# Self-Test: Nanobody Substitutions Against 4-Carboxymuconolactone Decarboxylase

Target, a bacterial 4-carboxymuconolactone decarboxylase: MAYDADEKTLTAGMQVVEKLGLLAKANPALSDDLRMHTVTALFGTIWTREGLELQERSLITLASLISLNREHELRLHFRGARNLGISKAKIEEVILHLAHYSGWPTAVTANTVLTEVWDEMDGES

Starting design, a nanobody numbered sequentially along its chain: EVQLVESGGGLVQAGESLRLSCAASGSIKYPFQTGWYRQPPGKQREGVAAIKFTGSIDYAESVKGRFAISKANAKNTVYLQMNSLRPEDTAVYYCKVQTIFGAYWGQGTQVTVSS

Modelled complex:
């Protein structure tokens, strides 16, 4: 049987996913269970907690993905950050900060991906 | 397997109206967004109108004020009311239901607007 989610948690997660605009580039390679857990367990329970605002959670997520060099997920979350109103300049500050903690090649890669995503989104207007 | 079927297309004169329907043959689990796309002759498919998960509605700038999307949940049907049609609205119109797992597309219905 496929994973079945609590309706309330699923609804909350889908609202976060909509705000971030993450399904525009849905990856068909993900299993249904991993997708459902991502929407419910992550976006429905963690991203909805009051202790951090959505933009703060987005920046923390970016920092993790940059430092682990997860380019595919990083592209998704750069789009999410822009959709939440986070400026390119603020993300560039995050990347510069992380060069000193996670290494310069990591920061160079992140900045390259940021530029590609921003150019792509500008072309969508 | 669930299928989406568009209907209501046809040939009309500029300034007239058409109403497109899209019916699902069965239940679609975890729908996220429902909408209409169109492919004009010789061009790429483009978004026309969408009802998002929260219920908010987006329209392409070229159709705002002329087109209206709605749905009847009891009938598993989404509609596109197209008023004040123009020759540039000529296209094959597709409905789409985006779920968290992927998307369903209809086969398309032709709309031709003569001047």
């Amino acid at each position: 049987m496929a994973y079945d989610a609590d309706e309330k948690t699923l609804t909350a997660g889908m609202q976060v996913v909509e705000k971030l605009g993450l399904l525009a580039k849905a990856n068909p390679a993900l299993s249904d269970d991993l997708r459902m857990h991502t929407v419910t367990a992550l976006f429905g329970t963690i991203w909805t907690r009051e202790g951090l605002e959505l933009q703060e959670r987005s920046l923390i997520t970016l920092a993790s993905l940059i430092s682990l060099n997860r380019e595919h997920e990083l592209r998704l979350h750069f789009r999410g950050a822009r959709n939440l109103g986070i400026s390119k300049a603020k993300i560039e500050e995050v990347i510069l900060h992380l060069a000193h903690y996670s290494g310069w090649p990591t920061a160079v890669t992140a900045n390259t991906v940021l530029t590609e995503v921003w150019d792509e989104m500008d072309g969508e207007s | 397997e669930v299928q989406l079927v568009e209907s209501g297309g046809g040939l009309v004169q500029a300034g007239e109206s058409l109403r497109l329907s899209c019916a699902a043959s069965g239940s679609i689990k975890y729908p996220f967004q429902t909408g209409w796309y169109r492919q004009p002759p010789g061009k790429q498919r483009e978004g026309v109108a969408a009802i998002k998960f929260t219920g908010s509605i987006d329209y392409a700038e070229s159709v705002k004020g002329r087109f209206a999307i709605s749905k009847a949940n009891a009938k598993n049907t989404v509609y596109l009311q197209m008023n004040s049609l123009r020759p540039e609205d000529t296209a094959v119109y597709y409905c789409k239901v985006q779920t968290i797992f992927g998307a369903y597309w209809g086969q398309g219905t032709q709309v031709t607007v003569s001047s």

Every structure and ranking here is the output of a structure prediction model, and none has been tested at the bench.

## K52H with F101A

Q: The starting design serves as the first reference, the design each variant is compared with. This variant puts histidine at K52 in the second binding loop (CDR2) and alanine at F101 in the third (CDR3). How does it rank?

A: It ranks far lower, and the reference stays as it is. In the reference, the binder's K52 lies against the target's E18, while F101 covers the target's D32, R35 and M36. For the variant the model settles on no reliable placement, so there are no new contacts to read. A likely factor is size: alanine is far too small to cover what a phenylalanine ring covers. The pair was changed together, so neither substitution can be blamed alone.

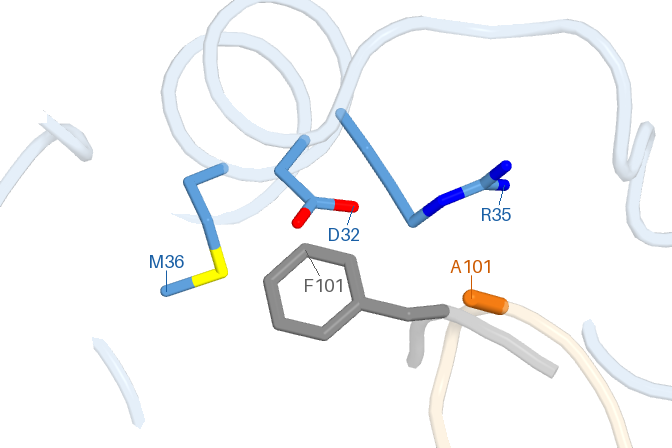
Close-up of the binder's F101A, with the old side chain in gray, the new one in orange and the target's D32, R35 and M36 in blue. These views use one predicted model apiece and draw its polar contacts as dashes; only those that persist from model to model count as bonds in the text.

## Y30F with F101L

Q: Y30, in the first binding loop (CDR1), becomes phenylalanine, and F101 in CDR3 becomes leucine. Does the calculation favor these two mild-looking changes?

A: No, it strongly disfavors them, and the reference is kept. Y30 touches the target's L10 and M36, and F101 touches D32, R35 and M36. Once again the predicted placement is unreliable. Y30F removes only a hydroxyl group and F101L swaps a flat ring for a smaller branched chain. The old contacts don't explain why the drop is so large.

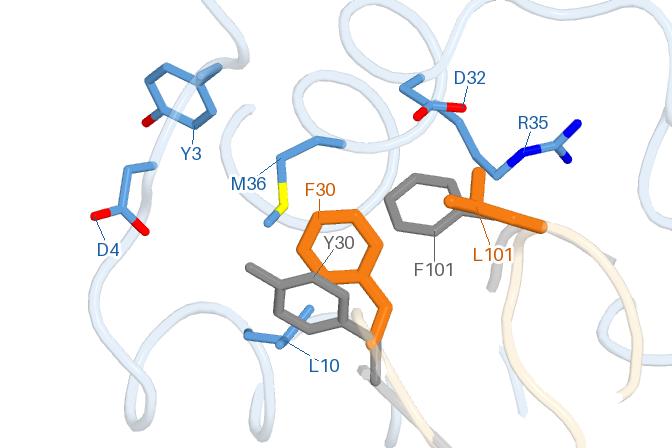
Close-up of the binder's Y30F and F101L, with the target's Y3, D4, L10, D32, R35 and M36.

## T54I with F101L

Q: Here F101L is paired with T54I in CDR2, which trades a small hydroxyl-bearing side chain for a purely greasy one. Where does the variant land?

A: Far below the reference, which is unchanged. The binder's T54 hydrogen-bonds to the target's E18 through both its backbone and its side chain, and also rests against that residue. The model finds no dependable pose for the variant. Isoleucine has no hydroxyl, so it can't replace the side-chain hydrogen bond, which probably hurts beside a charged glutamate. F101L changed too, so the share of each is unknown.

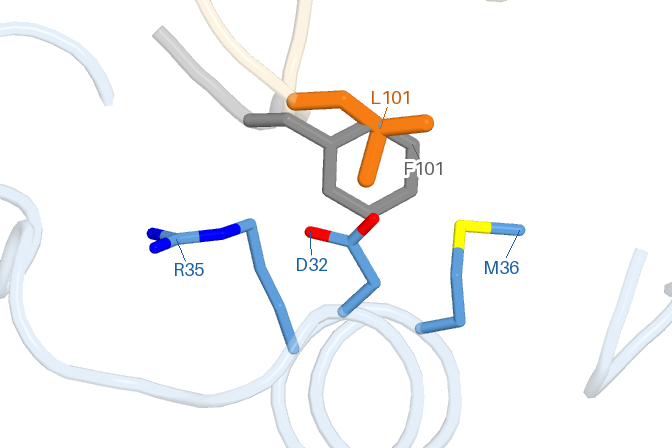
Close-up of the binder's F101L, with the target's D32, R35 and M36.

## F32L with K52H

Q: F32 in CDR1 becomes leucine, and K52 in CDR2 becomes histidine. Is the variant predicted to bind better or worse?

A: Much worse, so nothing is carried forward. F32 sits among the target's M14, V17, E18 and L23, and K52 lies against E18. Neither new side chain can be placed with confidence. One plausible cost is at K52: lysine's positive charge suits the negative E18, whereas histidine is often uncharged. The loss of the ring at position 32 may matter as well, and this variant can't separate the two.

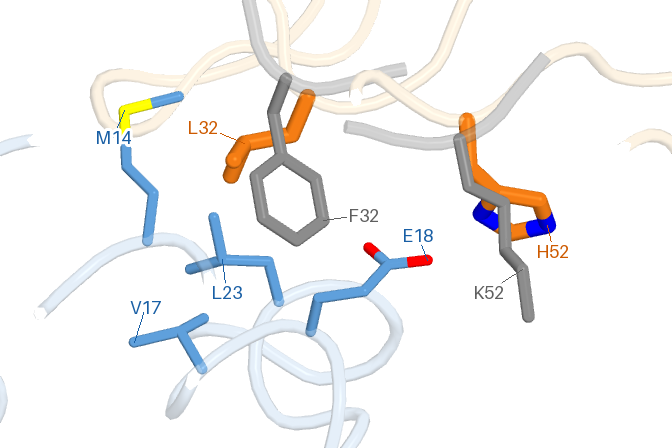
Close-up of the binder's F32L, with the target's M14, V17, E18 and L23; the variant also carries K52H.

## Y30P with F53Y

Q: Proline replaces Y30 in CDR1, while F53 in CDR2 gains a hydroxyl by becoming tyrosine. What does the calculation make of the pair?

A: It ranks the variant far lower, and the reference stands. Y30 had been touching the target's L10 and M36. F53 had been resting on T11, M14 and Q15, with its backbone hydrogen-bonded to E18. No trustworthy pose remains. Proline is rigid and lacks tyrosine's ring, so it probably can't replace the contacts of Y30. What F53Y adds to the damage isn't isolated.

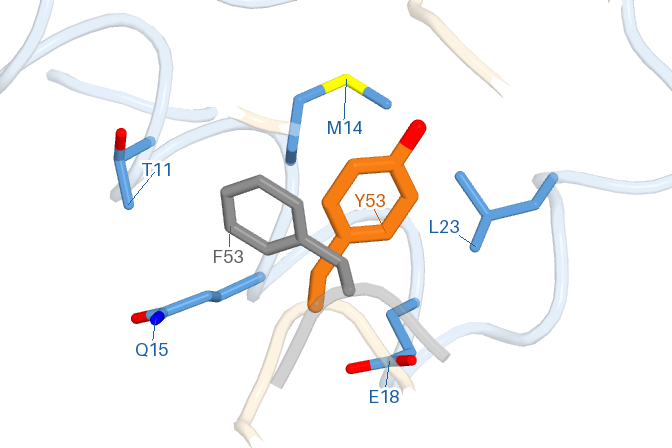
Close-up of the binder's F53Y, with the target's T11, M14, Q15, E18 and L23.

## Y30W with F101Y

Q: Both substitutions keep an aromatic ring: Y30 in CDR1 becomes the larger tryptophan, and F101 in CDR3 becomes tyrosine. Is aromatic character enough?

A: Not here: the variant ranks lower, though not by the wide margin of the earlier ones, and the reference holds. This time there is a pose to inspect, and it has shifted. W30 now meets the target's L23 instead of L10 and M36, and Y101 merely grazes E18, having left D32, R35 and M36. Elsewhere, F32 loses V17 and E18, and K52 loses E18. The added bulk may not fit the original arrangement, but the two substitutions can't be told apart.

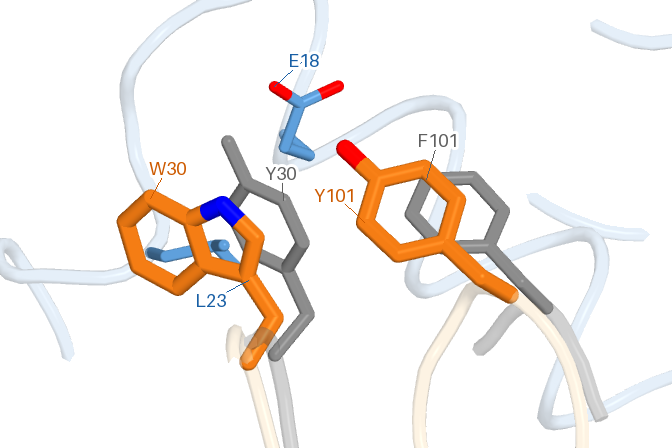
Close-up of the binder's Y30W and F101Y, with the old binder laid onto the new pose and the target's E18 and L23 drawn.

## P31A with F32N

Q: Two neighbors in CDR1 change: P31 to alanine and F32 to asparagine. How does the variant compare with the reference?

A: It is strongly disfavored and set aside. P31 has only a marginal contact with the target's M14, whereas F32 sits among M14, V17, E18 and L23. The model no longer gives a confident placement. Asparagine is polar, so it is probably a poor match for a setting made largely of greasy target side chains. That points toward F32N, but the variant doesn't prove it.

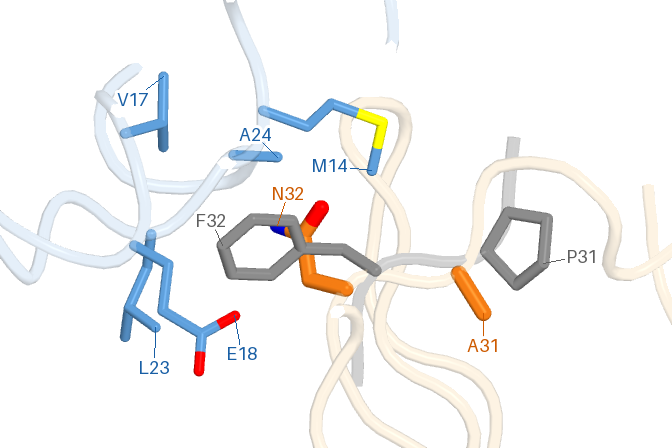
Close-up of the binder's P31A and F32N, with the target's M14, V17, E18, L23 and A24.

## F53Y with F101Y

Q: Two phenylalanines, F53 in CDR2 and F101 in CDR3, each become tyrosine. What do two added hydroxyls do to the ranking?

A: They come with a large drop, and the reference is retained. F53 had met the target's T11, M14 and Q15 and held E18 through its backbone; F101 had covered D32, R35 and M36. None of this can be confirmed in the variant, whose pose is uncertain. The new hydroxyls may be awkward to accommodate where plain rings sat, though the contacts alone don't show that.

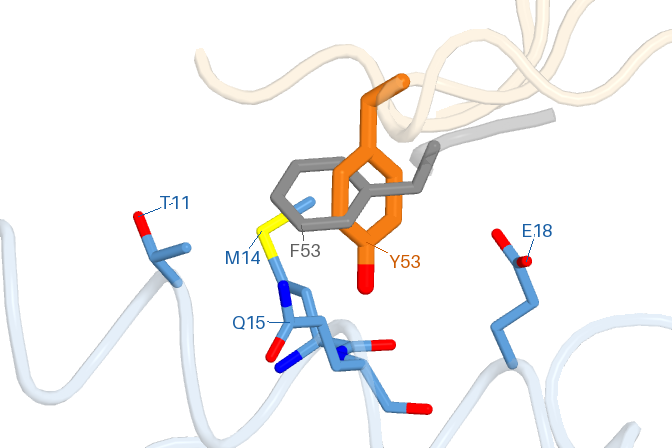
Close-up of the binder's F53Y, with the variant laid onto the earlier design's pose and the target's T11, M14, Q15 and E18 drawn.

## F32M with G102R

Q: F32 in CDR1 becomes methionine, and G102 in CDR3, which has no lasting contact with the target, becomes arginine. Up or down?

A: Up: the calculation favors this variant, and both substitutions are carried into a new reference. M32 keeps all the contacts of F32, with the target's M14, V17, E18 and L23. R102 forms a salt bridge with D32, a natural pairing of opposite charges that probably helps. Nearby in CDR3, Q98 now meets L23, and I100 adds contact with V39 and a backbone hydrogen bond to R35. The gain belongs to the pair, since neither change was tried alone.

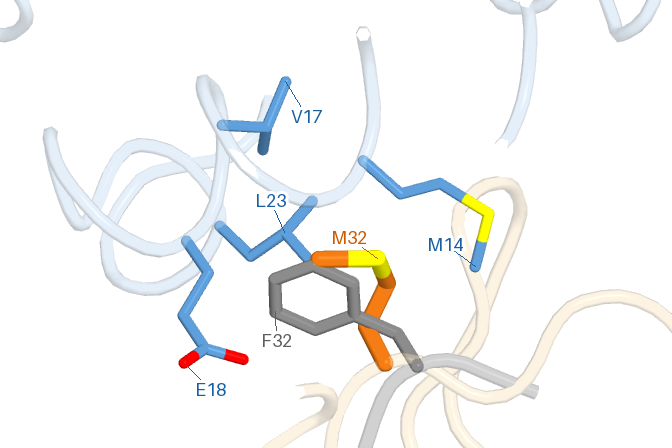
Close-up of the binder's F32M, with the target's M14, V17, E18 and L23.

## I100F with F101L

Q: The reference now carries M32 and R102. In its CDR3, I100 becomes phenylalanine and F101 becomes leucine, so the larger side chain moves one place along. Does the order matter?

A: The variant ranks far lower, so the reference keeps I100 and F101. There, I100 touches the target's M14, M36 and V39 and hydrogen-bonds to R35 through its backbone, while F101 covers D32, R35 and M36. With the two changed, no confident pose emerges. A ring at position 100 may be too bulky for a space that isoleucine fills, but F101L is an equally possible cause.

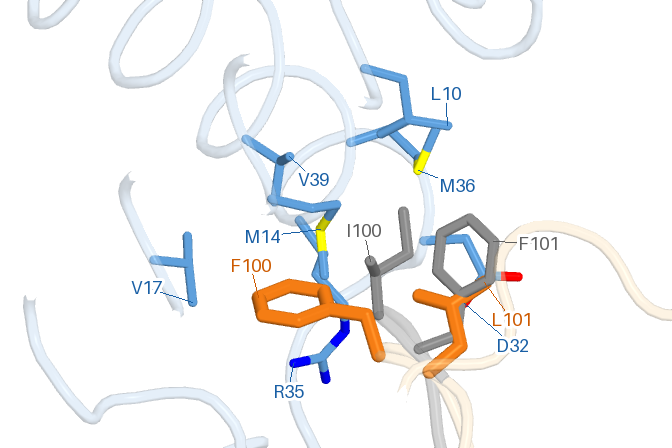
Close-up of the binder's I100F and F101L, with the target's L10, M14, V17, D32, R35, M36 and V39.

## P31I with T54S

Q: P31 in CDR1 becomes isoleucine, and T54 in CDR2 becomes serine, which keeps the hydroxyl but drops a methyl group. What is the result?

A: The variant ranks higher, and I31 and S54 join M32 and R102 in the reference. The contacts say little about why. I31 still only grazes the target's M14, as P31 did. S54 keeps both hydrogen bonds to E18, from backbone and side chain, but no longer presses against that residue. Serine's retained hydroxyl fits the surviving bond, yet nothing visible accounts for the improvement or assigns it to one substitution.

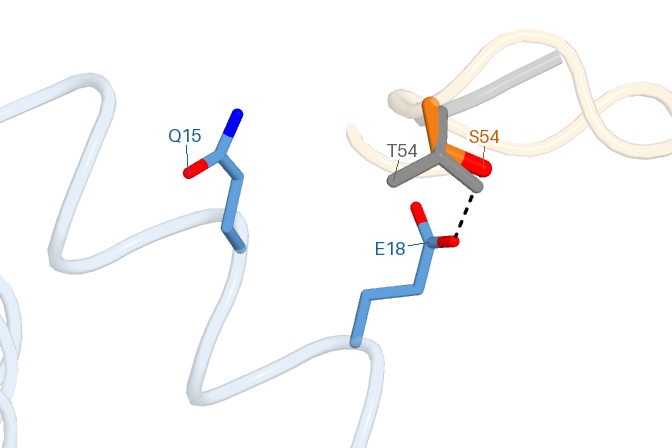
Close-up of the binder's T54S, with the target's Q15 and E18.

## I31L with F101D

Q: I31 in CDR1 becomes leucine, and F101 in CDR3 becomes negatively charged aspartate. How does the calculation respond?

A: With a steep fall in rank, so the reference is unchanged. L31 makes the same marginal contact with the target's M14. D101 still touches R35 but loses M36, and it lies close to D32, which is also negative. I100 gives up its backbone hydrogen bond to R35 as well. Repulsion between the two aspartates is the likeliest problem, and the unaltered contact at position 31 fits that reading.

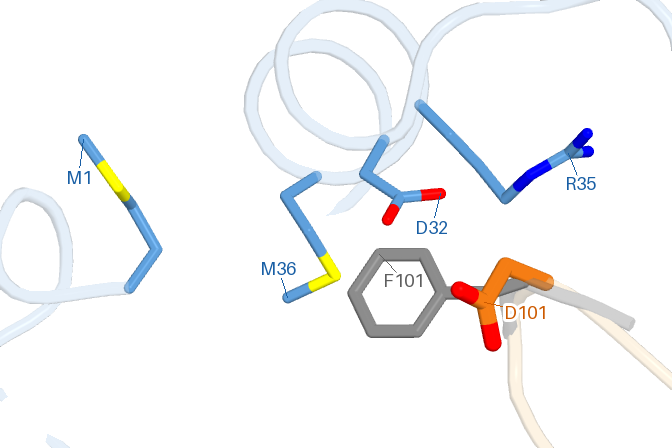
Close-up of the binder's F101D, with the target's M1, D32, R35 and M36.

## M32Y with F101Q

Q: M32 in CDR1 becomes tyrosine, and F101 in CDR3 becomes glutamine, a polar side chain able to hydrogen-bond. Is that a good trade?

A: The calculation says no, by a large margin, and neither change is kept. Y32 holds on to the target's M14, E18 and L23 but loses V17. Q101's side chain does gain a hydrogen bond to the backbone of D32 and still touches that residue, but it gives up R35 and M36. I100 picks up contact with R35. One new hydrogen bond probably doesn't repay the lost ring contacts, though M32Y may share the blame.

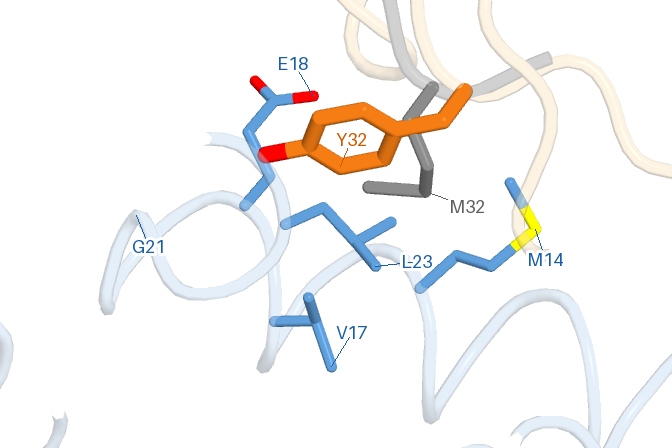
Close-up of the binder's M32Y, with the target's M14, V17, E18, G21 and L23.

## F53L with R102N

Q: F53 in CDR2 becomes leucine, and R102 in CDR3 becomes asparagine, which is polar but uncharged. Where does this variant rank?

A: Lower than the reference, by a plain rather than a huge step, so F53 and R102 remain. L53 keeps the target's M14 and Q15 and the backbone hydrogen bond to E18, losing only T11. N102 has no lasting contact, so the salt bridge with D32 is gone. Losing that charge pairing is a reasonable explanation, with the smaller side chain at position 53 as a possible contributor.

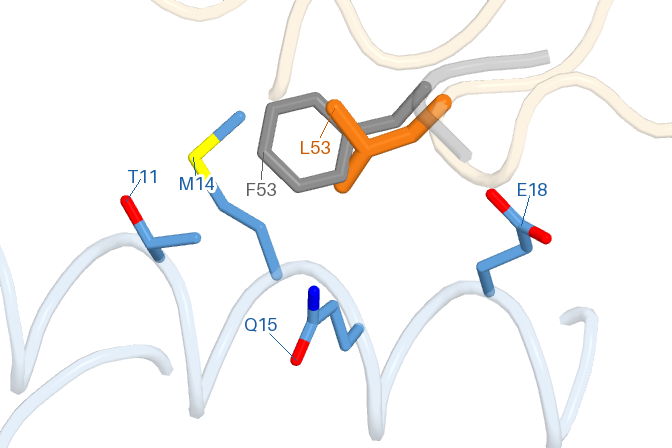
Close-up of the binder's F53L, with the target's T11, M14, Q15 and E18.

## M32F with R102G

Q: This variant returns two positions to their starting residues, M32 to phenylalanine in CDR1 and R102 to glycine in CDR3, while keeping I31 and S54. Is it predicted to bind better or worse?

A: Worse, so M32 and R102 stay in the reference. F32 makes the same contacts as M32, with the target's M14, V17, E18 and L23. G102 has no side chain to pair with D32, and I100 loses V39. The visible losses are therefore in CDR3, which suggests the missing salt bridge matters. Still, the two positions moved together, as they did when they were introduced.

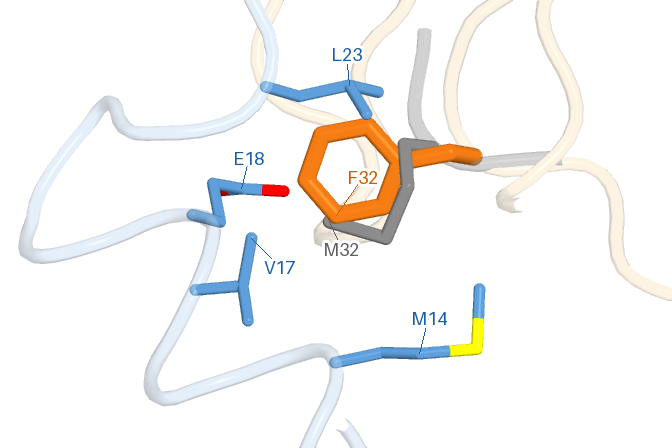
Close-up of the binder's M32F, with the target's M14, V17, E18 and L23.

## F53V with S54K

Q: Adjacent CDR2 residues change: F53 to the smaller valine, and S54 to positively charged lysine. The target's E18 is negative, so does the lysine help?

A: The variant ranks far lower, and the reference is untouched. V53 keeps the target's M14 and Q15 and now touches E18, but it loses T11 and its backbone hydrogen bond to E18. K54 rests on Q15 and makes neither of the hydrogen bonds to E18 that S54 made. Opposite charge alone evidently brings no predicted contact between K54 and E18. Lysine's length may disturb this spot, where a small side chain sat.

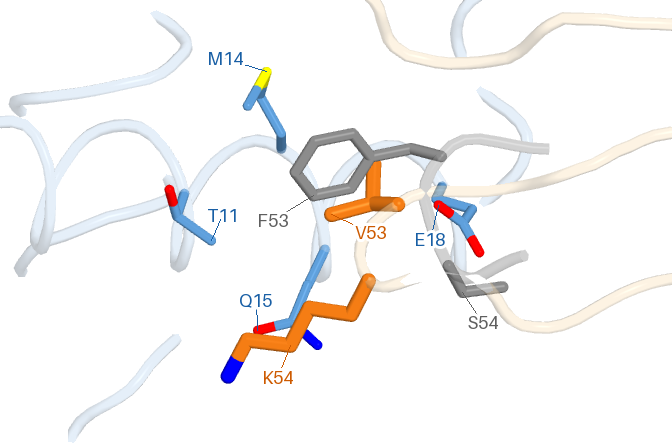
Close-up of the binder's F53V and S54K, with the target's T11, M14, Q15 and E18.

## S54T with F101L

Q: S54 in CDR2 goes back to threonine, and F101 in CDR3 becomes leucine. Does the reference gain from either?

A: The pair is disfavored, though not drastically, and S54 and F101 are kept. T54 makes both hydrogen bonds to the target's E18 and presses against it again. L101 still reaches D32, R35 and M36. The one listed loss is I100's backbone hydrogen bond to R35. Leucine lacks the aromatic ring, which may weaken the fit even where the same residues are touched.

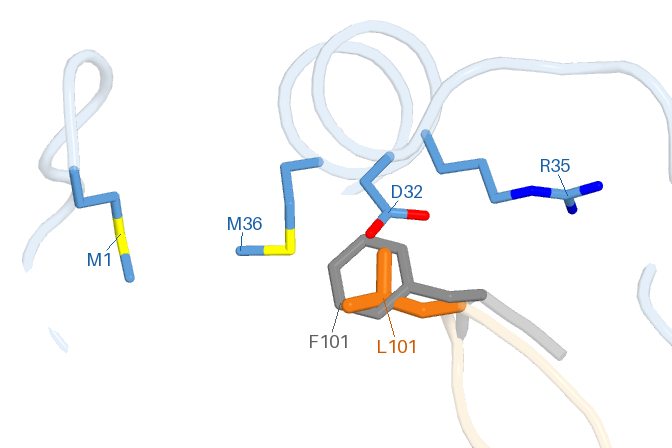
Close-up of the binder's F101L, with the target's M1, D32, R35 and M36.

## Y30K with F53K

Q: Y30 in CDR1 and F53 in CDR2 both become lysine. How does the calculation treat two new positive charges?

A: It ranks the variant far lower, and the reference keeps both aromatics. Y30 had touched the target's L10 and M36; F53 had touched T11, M14 and Q15 and held E18 through its backbone. The variant has no reliable pose. Charged lysines are probably poor substitutes for rings that rest largely on greasy side chains, though the two positions aren't separated.

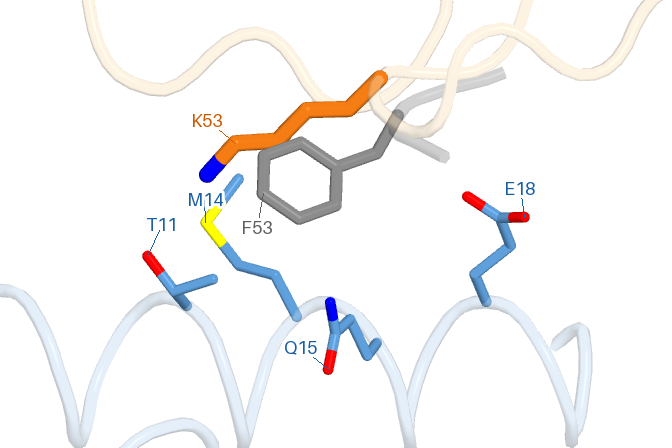
Close-up of the binder's F53K, with the variant laid onto the earlier design's pose and the target's T11, M14, Q15 and E18 drawn.

## The best design

The overall best is the reference carrying F32M, G102R, P31I and T54S. It ranks far higher than the starting design, and its predicted interface is held with moderate confidence.

Best design: EVQLVESGGGLVQAGESLRLSCAASGSIKYIMQTGWYRQPPGKQREGVAAIKFSGSIDYAESVKGRFAISKANAKNTVYLQMNSLRPEDTAVYYCKVQTIFRAYWGQGTQVTVSS

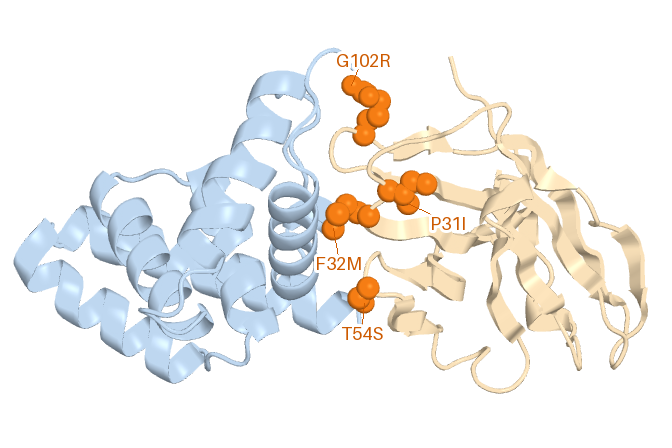
The whole final complex, with the target in pale blue, the binder in pale orange and the side chains that differ from the start shown as orange spheres.

## What this target wants from a binder

The predictions favor a greasy, well-filled interface with a few polar anchors. All the substitutions came in pairs, so each lesson below keeps some doubt.

In CDR3, position 101 favors phenylalanine against the target's D32, R35 and M36. Alanine, leucine, tyrosine, aspartate and glutamine all appeared in lower-ranked variants. Isoleucine suits position 100, though only phenylalanine was tried instead. Arginine at 102 can pair with D32, and both variants that removed it ranked lower.

In CDR1, position 32 needs a side chain that fills the space near M14, V17, E18 and L23. Methionine and phenylalanine make the same contacts, with methionine in the best design. Tyrosine is the side chain to keep at position 30. Position 31 hardly meets the target, so its isoleucine has no clear explanation.

In CDR2, phenylalanine at 53 is favored over tyrosine, leucine, valine and lysine. Position 54 wants a small hydroxyl-bearing side chain, serine or threonine, to hydrogen-bond with E18. Lysine at 52 sits well beside E18, and both variants with histidine there fell sharply.

The predictions advise against a negative charge near D32, lysines in place of the aromatics at 30 and 53, and isoleucine or lysine at 54.